# Reading an Interface: A Nanobody Against Glutaredoxin

The target was glutaredoxin, one of a family of small redox proteins. The binder was a nanobody, a single antibody domain that makes contact mainly through three loops, CDR1 to CDR3. Structures and outcomes alike were computed, and nothing here is an experimental finding.

Target sequence: MSFLRTASKTDIKSNDVVLFMKGTPDAPMCGFSRATVQIMQVQGVDFDTKVNAYNVLEDPELRESIKEYSEWPTIPQVYIKGEFIGGCDILLNMHQSGDLEDLLVKNEIIPPEAEEEK

Starting binder sequence: QVQLQESGGGLVQAGGSLRLSCAASGNTSSIKYMGWYRQAPGKEREFVAGIIGGLLLYADSVKGRFTISRDNAKNTVYLQMNSLKPEDTAVYYCAAEPYYRDDPYWGQGTQVTVSS

This is the structural model for those sequences.
Amino acid sequence: MSFLRTASKTDIKSNDVVLFMKGTPDAPMCGFSRATVQIMQVQGVDFDTKVNAYNVLEDPELRESIKEYSEWPTIPQVYIKGEFIGGCDILLNMHQSGDLEDLLVKNEIIPPEAEEEK
Amino acid sequence: QVQLQESGGGLVQAGGSLRLSCAASGNTSSIKYMGWYRQAPGKEREFVAGIIGGLLLYADSVKGRFTISRDNAKNTVYLQMNSLKPEDTAVYYCAAEPYYRDDPYWGQGTQVTVSS
């Protein structure tokens, strides 16, 4: 049985993107969290409407229990449509391969390919 | 254990340039993120620039003026600072974040002073 509180499990399962990070999307407090936010922003994810972000520095019990829940030892951690995707390095690899864009479009988190301006 | 050594700070006139270096030593093979932060007197430490893989990160206040780069073979990150302004005056800190550790390693900092 996971030590992760029920409210957090519910949020993971019921929201488009859930991000557990150090700091906030407006003020990330480590390089991995900052990179994760920027990757999602470059992909066109609307943080106001699509992302529920949790600052684990304000919640030490959450910080440790989310690592146990995901079996992933570091922060940040990204969930999309209830599925654990990974941390910063996995998202970066997916961003570089195009797999992240495909996943976000498939889950209707971003629209299909934006029109180029030039 | 990772040790970080900054260099390249100094006094420069407004409009001038400086290049900061940060060499990492110790268990460096696991370092994925390296970055630069700065702290002016009476202010909180703020992000300046970072690099992870091929991804470059910049604070809005330095975009177009500062360039971060990394030599993975030397485990060294560089910050090229152009068009310097007095408001860039600060102690500049290097940070490194390995994948196995939850908290960053920090250097001791290097002073950059930009005079009018």

Binder residues are numbered sequentially along the chain, not by an antibody scheme.

In the starting model, all three loops met a surface built largely from target helices. In CDR1, K32 and Y33 lay against the target's F32, and Y33 also reached G31. In CDR2, I52 and L55 shared L92, L55 and L57 covered A35, and the backbone of L56 hydrogen-bonded to Q38. Framework residue F47 rested on R34. CDR3 brought acidic groups: E97 near C30, G31 and F32, and D102 and D103 near the basic residues K22, R63 and K67.

Each trial altered the best design so far, called the baseline. A substitution was carried forward only if its trial was superior by the score.

## Trial 1: D103N

The baseline was the starting design. D103, in CDR3, formed a salt bridge with the target's R63. The substitution kept the side chain's size nearly constant but removed its negative charge.

The variant was level with the baseline by the score, and the baseline stayed. N103 only grazed R63. The lost charge may have mattered little because D102 also offered R63 a negative partner.

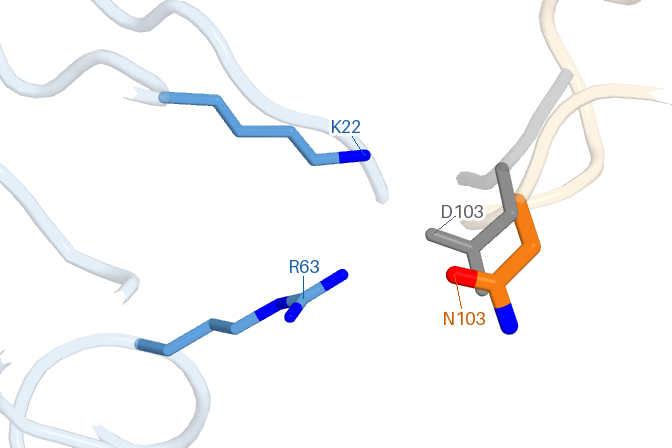
Close-up of D103N with the target's K22 and R63: old side chain gray, new one orange, target residues blue. Dashes in these pictures mark polar contacts in a single prediction; the discussion ignores those that don't recur across predictions.

## Trial 2: E97D

E97, in CDR3, lay against C30 and F32, and its side chain hydrogen-bonded to the backbone of G31 and F32. Aspartate carries the same charge on a shorter side chain.

By the score, this was far inferior, so E97 remained. The model gave no dependable placement for D97, and its new contacts cannot be read. Since charge was preserved, the likeliest culprit is the lost length.

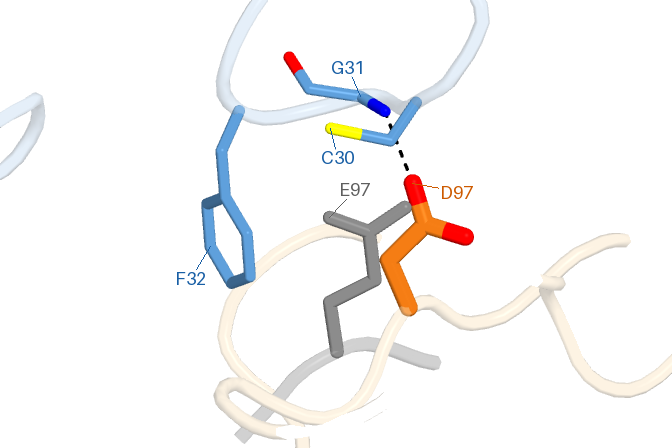
Close-up of E97D with the target's C30, G31 and F32.

## Trial 3: I52M + L57F

Both substitutions fell in CDR2. I52 sat against F32 and L92, while L57 covered R34, A35 and Q38.

The pair was inferior by the score and was not adopted. M52 kept its old contacts and added C88; F57 kept A35 and Q38 but left R34. Nearby, L55 lost A35 and the backbone of L56 lost its hydrogen bond to Q38. The bulkier side chains may have disturbed their neighbors, though the trial cannot say which one did so.

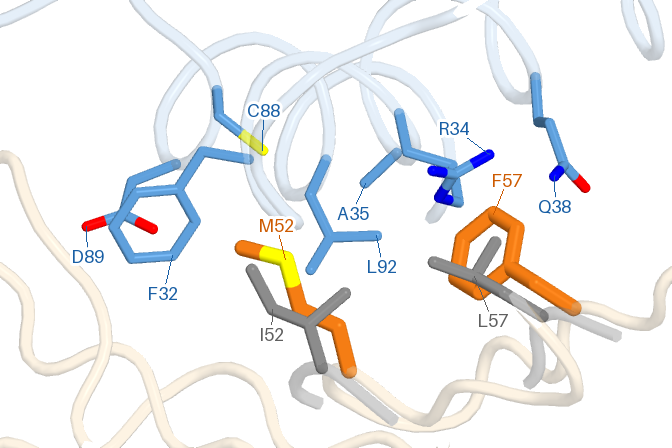
Close-up of I52M and L57F with target residues including F32, R34, A35, Q38 and L92.

## Trial 4: L55I + L56E

L55 touched A35, I39 and L92 in the middle of the CDR2 contact. Beside it, L56 reached Q38 through its backbone rather than its side chain.

Again the baseline held: the pair was inferior by the score. I55 kept only L92, and E56 had no lasting contact with the target. Less nonpolar contact around A35 and I39 probably contributed, but the two effects were not separated.

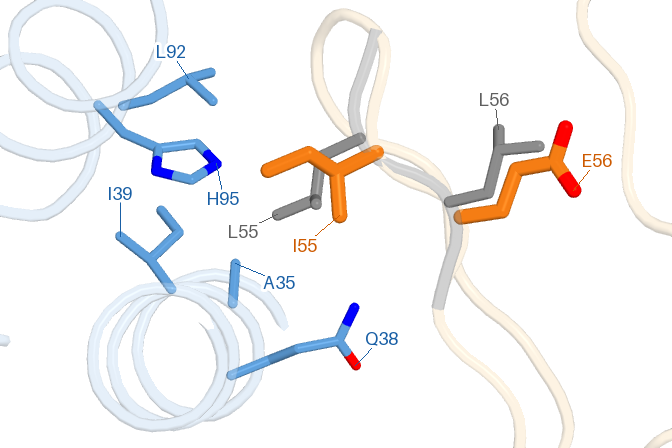
Close-up of L55I and L56E with target residues including A35, Q38, I39 and L92.

## Trial 5: E97L + Y99E

This trial returned to CDR3. E97 had the contacts described in Trial 2, including side-chain hydrogen bonds to the backbone of G31 and F32. Y99 merely brushed F32 and T74.

The result was far inferior by the score, and neither substitution was kept. Neither new residue could be placed reliably. Leucine's side chain cannot hydrogen-bond, which may explain much of the drop, but Y99E changed at the same time.

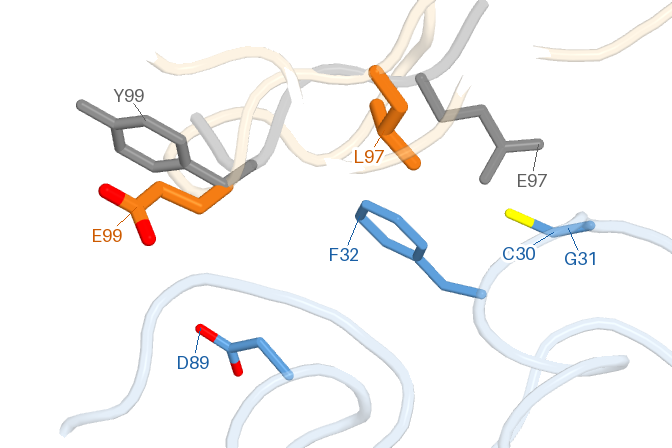
Close-up of E97L and Y99E with the target's C30, G31, F32 and D89.

## Trial 6: Y33N + I52V + L57E + P98S

Four positions changed across the three loops. Y33 lay on G31 and F32, I52 on F32 and L92, and L57 on R34, A35 and Q38. P98, in CDR3, made slight contact with F32.

By the score the combination was far inferior, leaving the baseline in place. None of the four new residues had a trustworthy position. Collectively they offered less nonpolar surface, a plausible cause that cannot be pinned on any one of them.

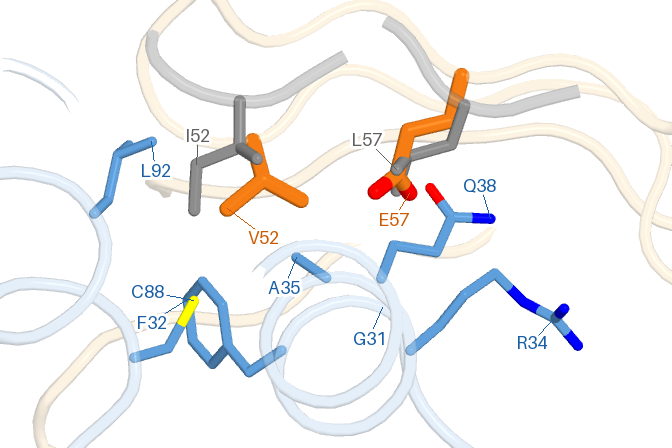
Close-up of I52V and L57E with target residues including F32, R34, A35, Q38 and L92.

## Trial 7: D102W

D102, in CDR3, used its backbone to hydrogen-bond to K22 and its charge to form salt bridges with K22, R63 and K67. Tryptophan replaced that small acid with a large, uncharged aromatic.

There was no real difference by the score, so D102 stayed. W102 kept the backbone hydrogen bond and spread over K22, R63 and the target's own L57. Meanwhile E97 lost its hydrogen bond to the backbone of F32. The broad aromatic contact may have made up for the missing charge.

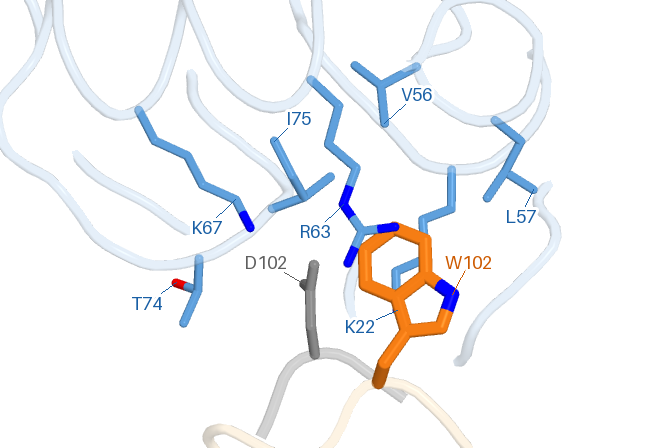
Close-up of D102W with target residues including K22, L57, R63 and K67.

## Trial 8: Y33A + G54F + L57M + D103A

Y33 touched G31 and F32; L57 covered R34, A35 and Q38; D103 paired with R63. G54, in CDR2, just met Q96.

The four together matched the baseline by the score and were not carried forward. A33 kept only F32, M57 held all three of L57's contacts, and A103 had no stable one. E97 lost its hydrogen bond to the F32 backbone, and D102 its salt bridge with K67. F54, however, now lay against L92, H95 and Q96. That added aromatic surface may have offset the losses.

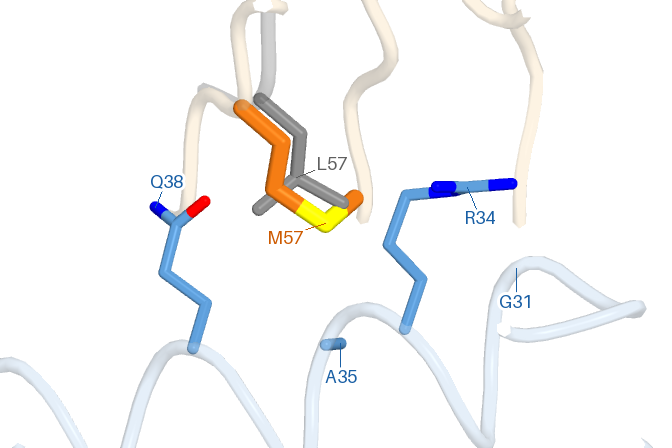
Close-up of L57M with the target's G31, R34, A35 and Q38.

## Trial 9: K32A + Y33S + I52F + L56I

K32 and Y33 both rested on F32, with Y33 also touching G31. I52 met F32 and L92, and L56 supplied its backbone hydrogen bond to Q38.

This combination was far inferior by the score, and the baseline was unchanged. The model could not settle where the new residues belonged. Shrinking both CDR1 side chains at once may have left F32 poorly covered, but the CDR2 changes could equally be involved.

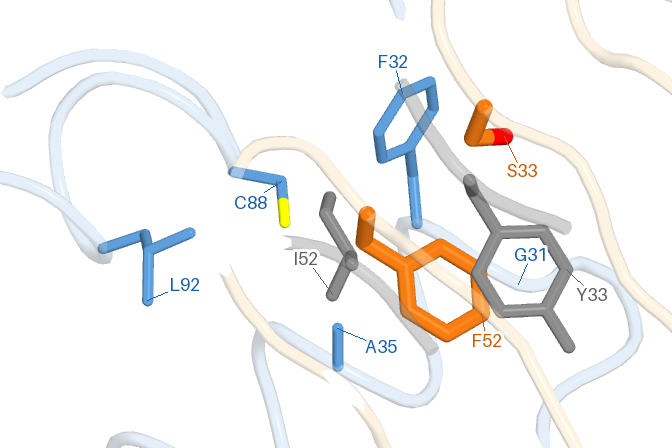
Close-up of I52F and Y33S with target residues including G31, F32, A35 and L92.

## Trial 10: Y33H + G53S + L55F + Y99L

Y33 lay on G31 and F32, and L55 on A35, I39 and L92. G53 had only marginal contact with L92, as did Y99 with F32 and T74.

The score placed this one far inferior, and all four positions reverted. With no reliable placement for any new residue, the contacts do not explain the result. Phenylalanine's greater bulk at position 55 is one possible cause among several.

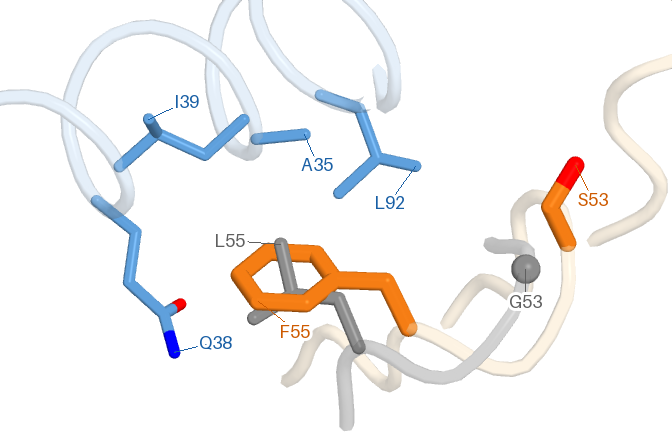
Close-up of L55F and G53S with the target's A35, Q38, I39 and L92.

## Trial 11: R101Y

R101, in CDR3, had no lasting contact with the target. The substitution exchanged its long, positively charged side chain for an aromatic one.

The single change was superior by the score, and Y101 entered the baseline. It lay against K22, C30 and F32, and its backbone hydrogen-bonded to K22. The likely gain was aromatic surface next to F32, where arginine had contributed nothing steady.

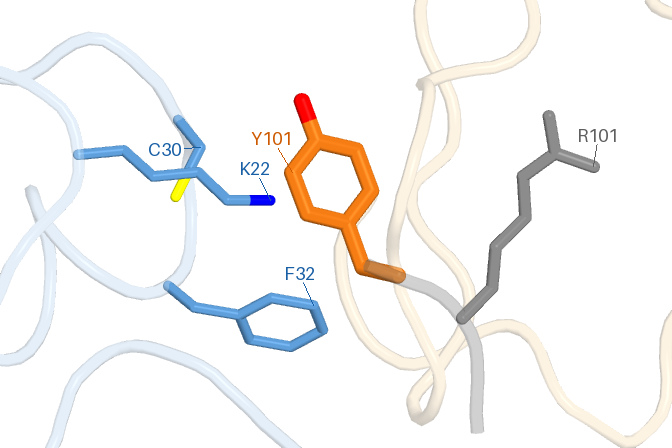
Close-up of R101Y with the target's K22, C30 and F32.

## Trial 12: L57N

In the baseline that now carried Y101, L57 still covered R34, A35 and Q38. Asparagine is smaller and polar.

Alone, it was inferior by the score, so L57 stayed. N57 kept R34 and Q38 and gained a hydrogen bond to Q38, but gave up A35. L55 also picked up contact with Q38. In this setting, the hydrogen bond probably did not repay the lost nonpolar contact.

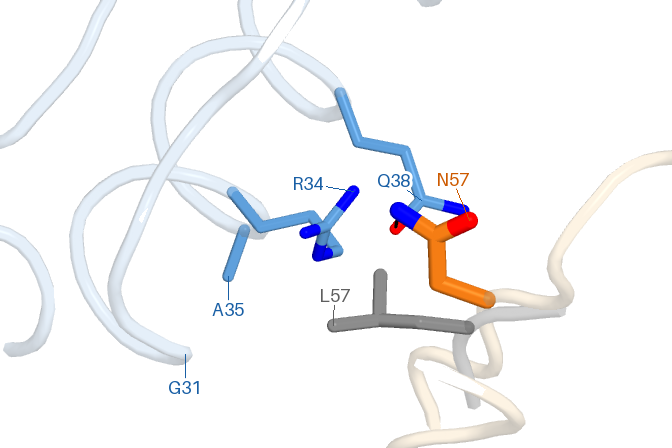
Close-up of L57N with the target's G31, R34, A35 and Q38.

## Trial 13: Y33W + L57N

The same L57N was now joined by Y33W in CDR1. Y33 lay on G31 and F32; L57 had the contacts just described.

The pair came out even with the baseline by the score and was not adopted. W33 touched the same two residues as Y33, and N57 behaved as in Trial 12. Elsewhere, I52 gained contact with L92, L55 gained Q38, and the backbone of G53 hydrogen-bonded to Q96. These additions may have offset the cost of N57.

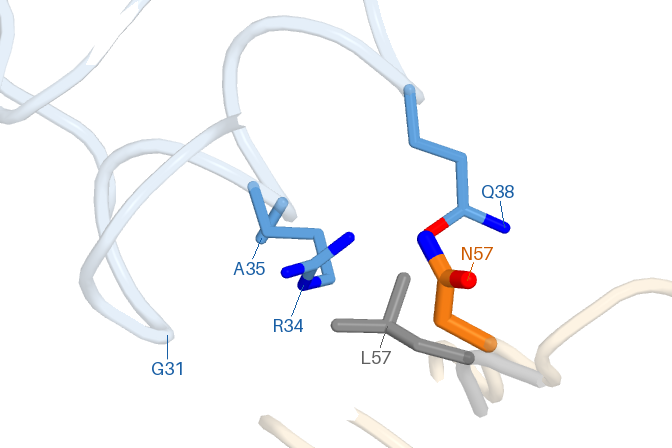
Close-up of L57N, from the trial pairing it with Y33W, with the target's G31, R34, A35 and Q38.

## Trial 14: Y33W

Here the CDR1 substitution stood alone. Y33 lay on G31 and F32, and tryptophan offered a larger aromatic surface in its place.

On its own, Y33W was inferior by the score, and Y33 remained. W33 met the same G31 and F32, so the contacts do not explain the drop. Y33W and L57N each fell short singly yet drew level together, which suggests that their effects depended on context.

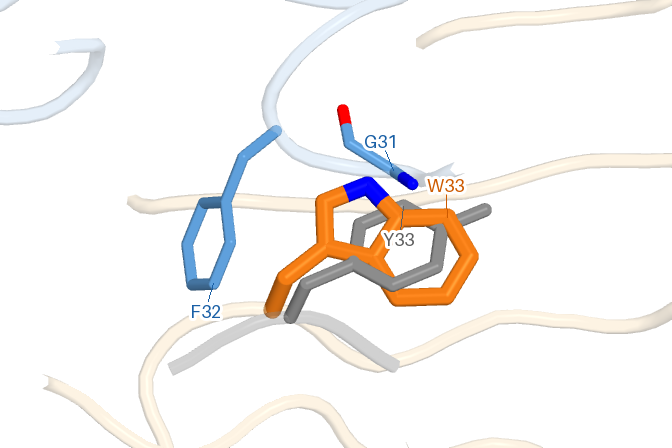
Close-up of Y33W with the target's G31 and F32.

## Trial 15: K32L + L55I + L57H + E97F

K32 rested on F32, L55 on A35, I39 and L92, and L57 on R34, A35 and Q38. E97 touched C30 and F32, and in this baseline its side chain hydrogen-bonded to the backbone of G31.

The outcome was far inferior by the score, and nothing was carried forward. No new residue had a firm position. Phenylalanine cannot replace E97's side-chain hydrogen bond, a likely contributor, though three other changes accompanied it.

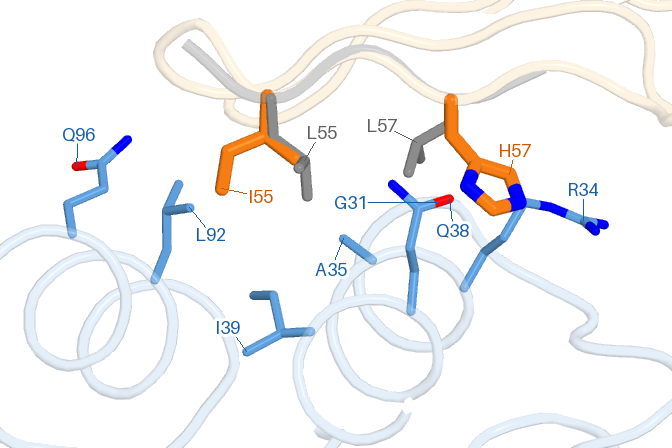
Close-up of L57H and L55I, laid onto the earlier design's pose, with target residues including A35, Q38, I39 and L92.

## Trial 16: K32L + L57N + P98V + Y99R

K32 lay on F32, and L57 on R34, A35 and Q38. P98 skimmed F32, while Y99 now rested against D89.

Together they were superior by the score, and all four joined the baseline. L32 touched both F32 and D89, and R99 formed a salt bridge with D89. N57 again exchanged A35 for a hydrogen bond to Q38, and V98 still only skimmed F32. Contacts also grew at I52 with L92, L55 with Q38, and E97 with G31. The opposite charges of R99 and D89 may have helped, but the credit cannot be divided.

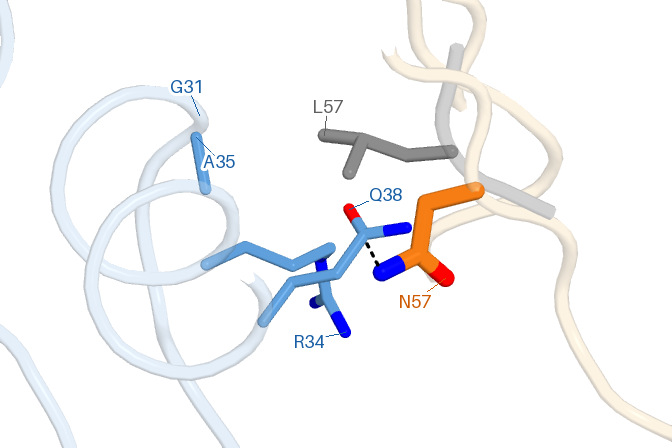
Close-up of L57N, from the four-substitution trial, with the target's G31, R34, A35 and Q38.

## Trial 17: Y33W + R99S

Y33 lay on G31 and F32, and the newly introduced R99 was paired with D89. Serine would remove that charge, while tryptophan returned to position 33.

The pair was superior by the score, making this the new baseline. W33 kept Y33's contacts, and S99 only brushed P73 and T74. The salt bridge was gone, Y100 left P73, and D102 came near the like-charged E64. The contacts do not account for the gain; the R99 salt bridge was evidently not essential once W33 was present.

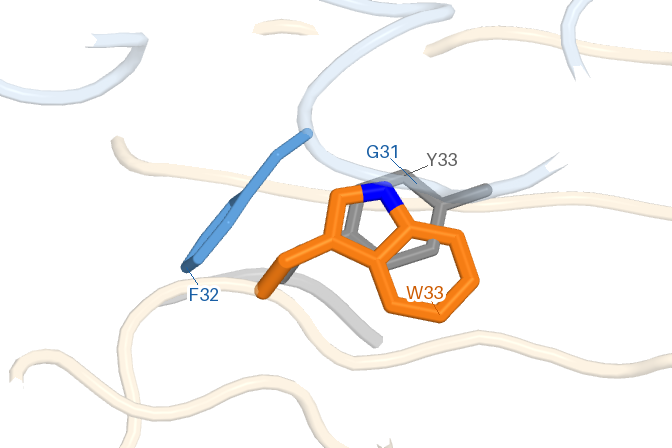
Close-up of Y33W, from the trial pairing it with R99S, with the target's G31 and F32.

## The final design

The last baseline was the best overall, and far superior to the starting design by the score. It carried K32L, Y33W, L57N, P98V, Y99S and R101Y.

Final binder sequence: QVQLQESGGGLVQAGGSLRLSCAASGNTSSILWMGWYRQAPGKEREFVAGIIGGLLNYADSVKGRFTISRDNAKNTVYLQMNSLKPEDTAVYYCAAEVSYYDDPYWGQGTQVTVSS

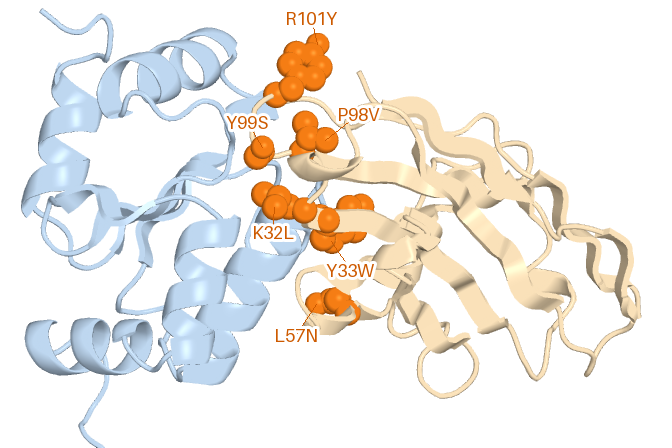
The whole final complex, with the target pale blue, the binder pale orange, and the side chains that differ from the start as orange spheres.

## What this target wants from a binder

The predictions favor a nonpolar and aromatic patch over the target's F32. W33 and L32 supplied it from CDR1 in the final design, but Y33W was inferior alone and L32 succeeded only in company, so both depend on their surroundings. Y101 was the clearest single gain, although its contacts did not persist among the main ones of the final model.

In CDR2, the predictions favor keeping I52 and L55 as nonpolar side chains against L92, with L55 also reaching A35 and I39. Every replacement tried at either position belonged to an inferior combination, so caution is better supported than blame. Position 57 faces R34 and Q38. Asparagine there was inferior alone but part of a superior group, so its value also rests on context.

In CDR3, E97 is the position to protect. Even shortening it to aspartate was far inferior, which points to an acidic side chain long enough to reach the backbone of G31 and F32. D102 suits the basic cluster of K22, R63 and K67, yet tryptophan matched it by the score. D103 seems more tolerant still: asparagine alone, and alanine within a group, made no real difference.

What to avoid, then, is altering E97, or disturbing several central contacts at once. A new contact is no guarantee either: N57 gained a hydrogen bond and still scored lower alone, while the final step lost a salt bridge and scored higher.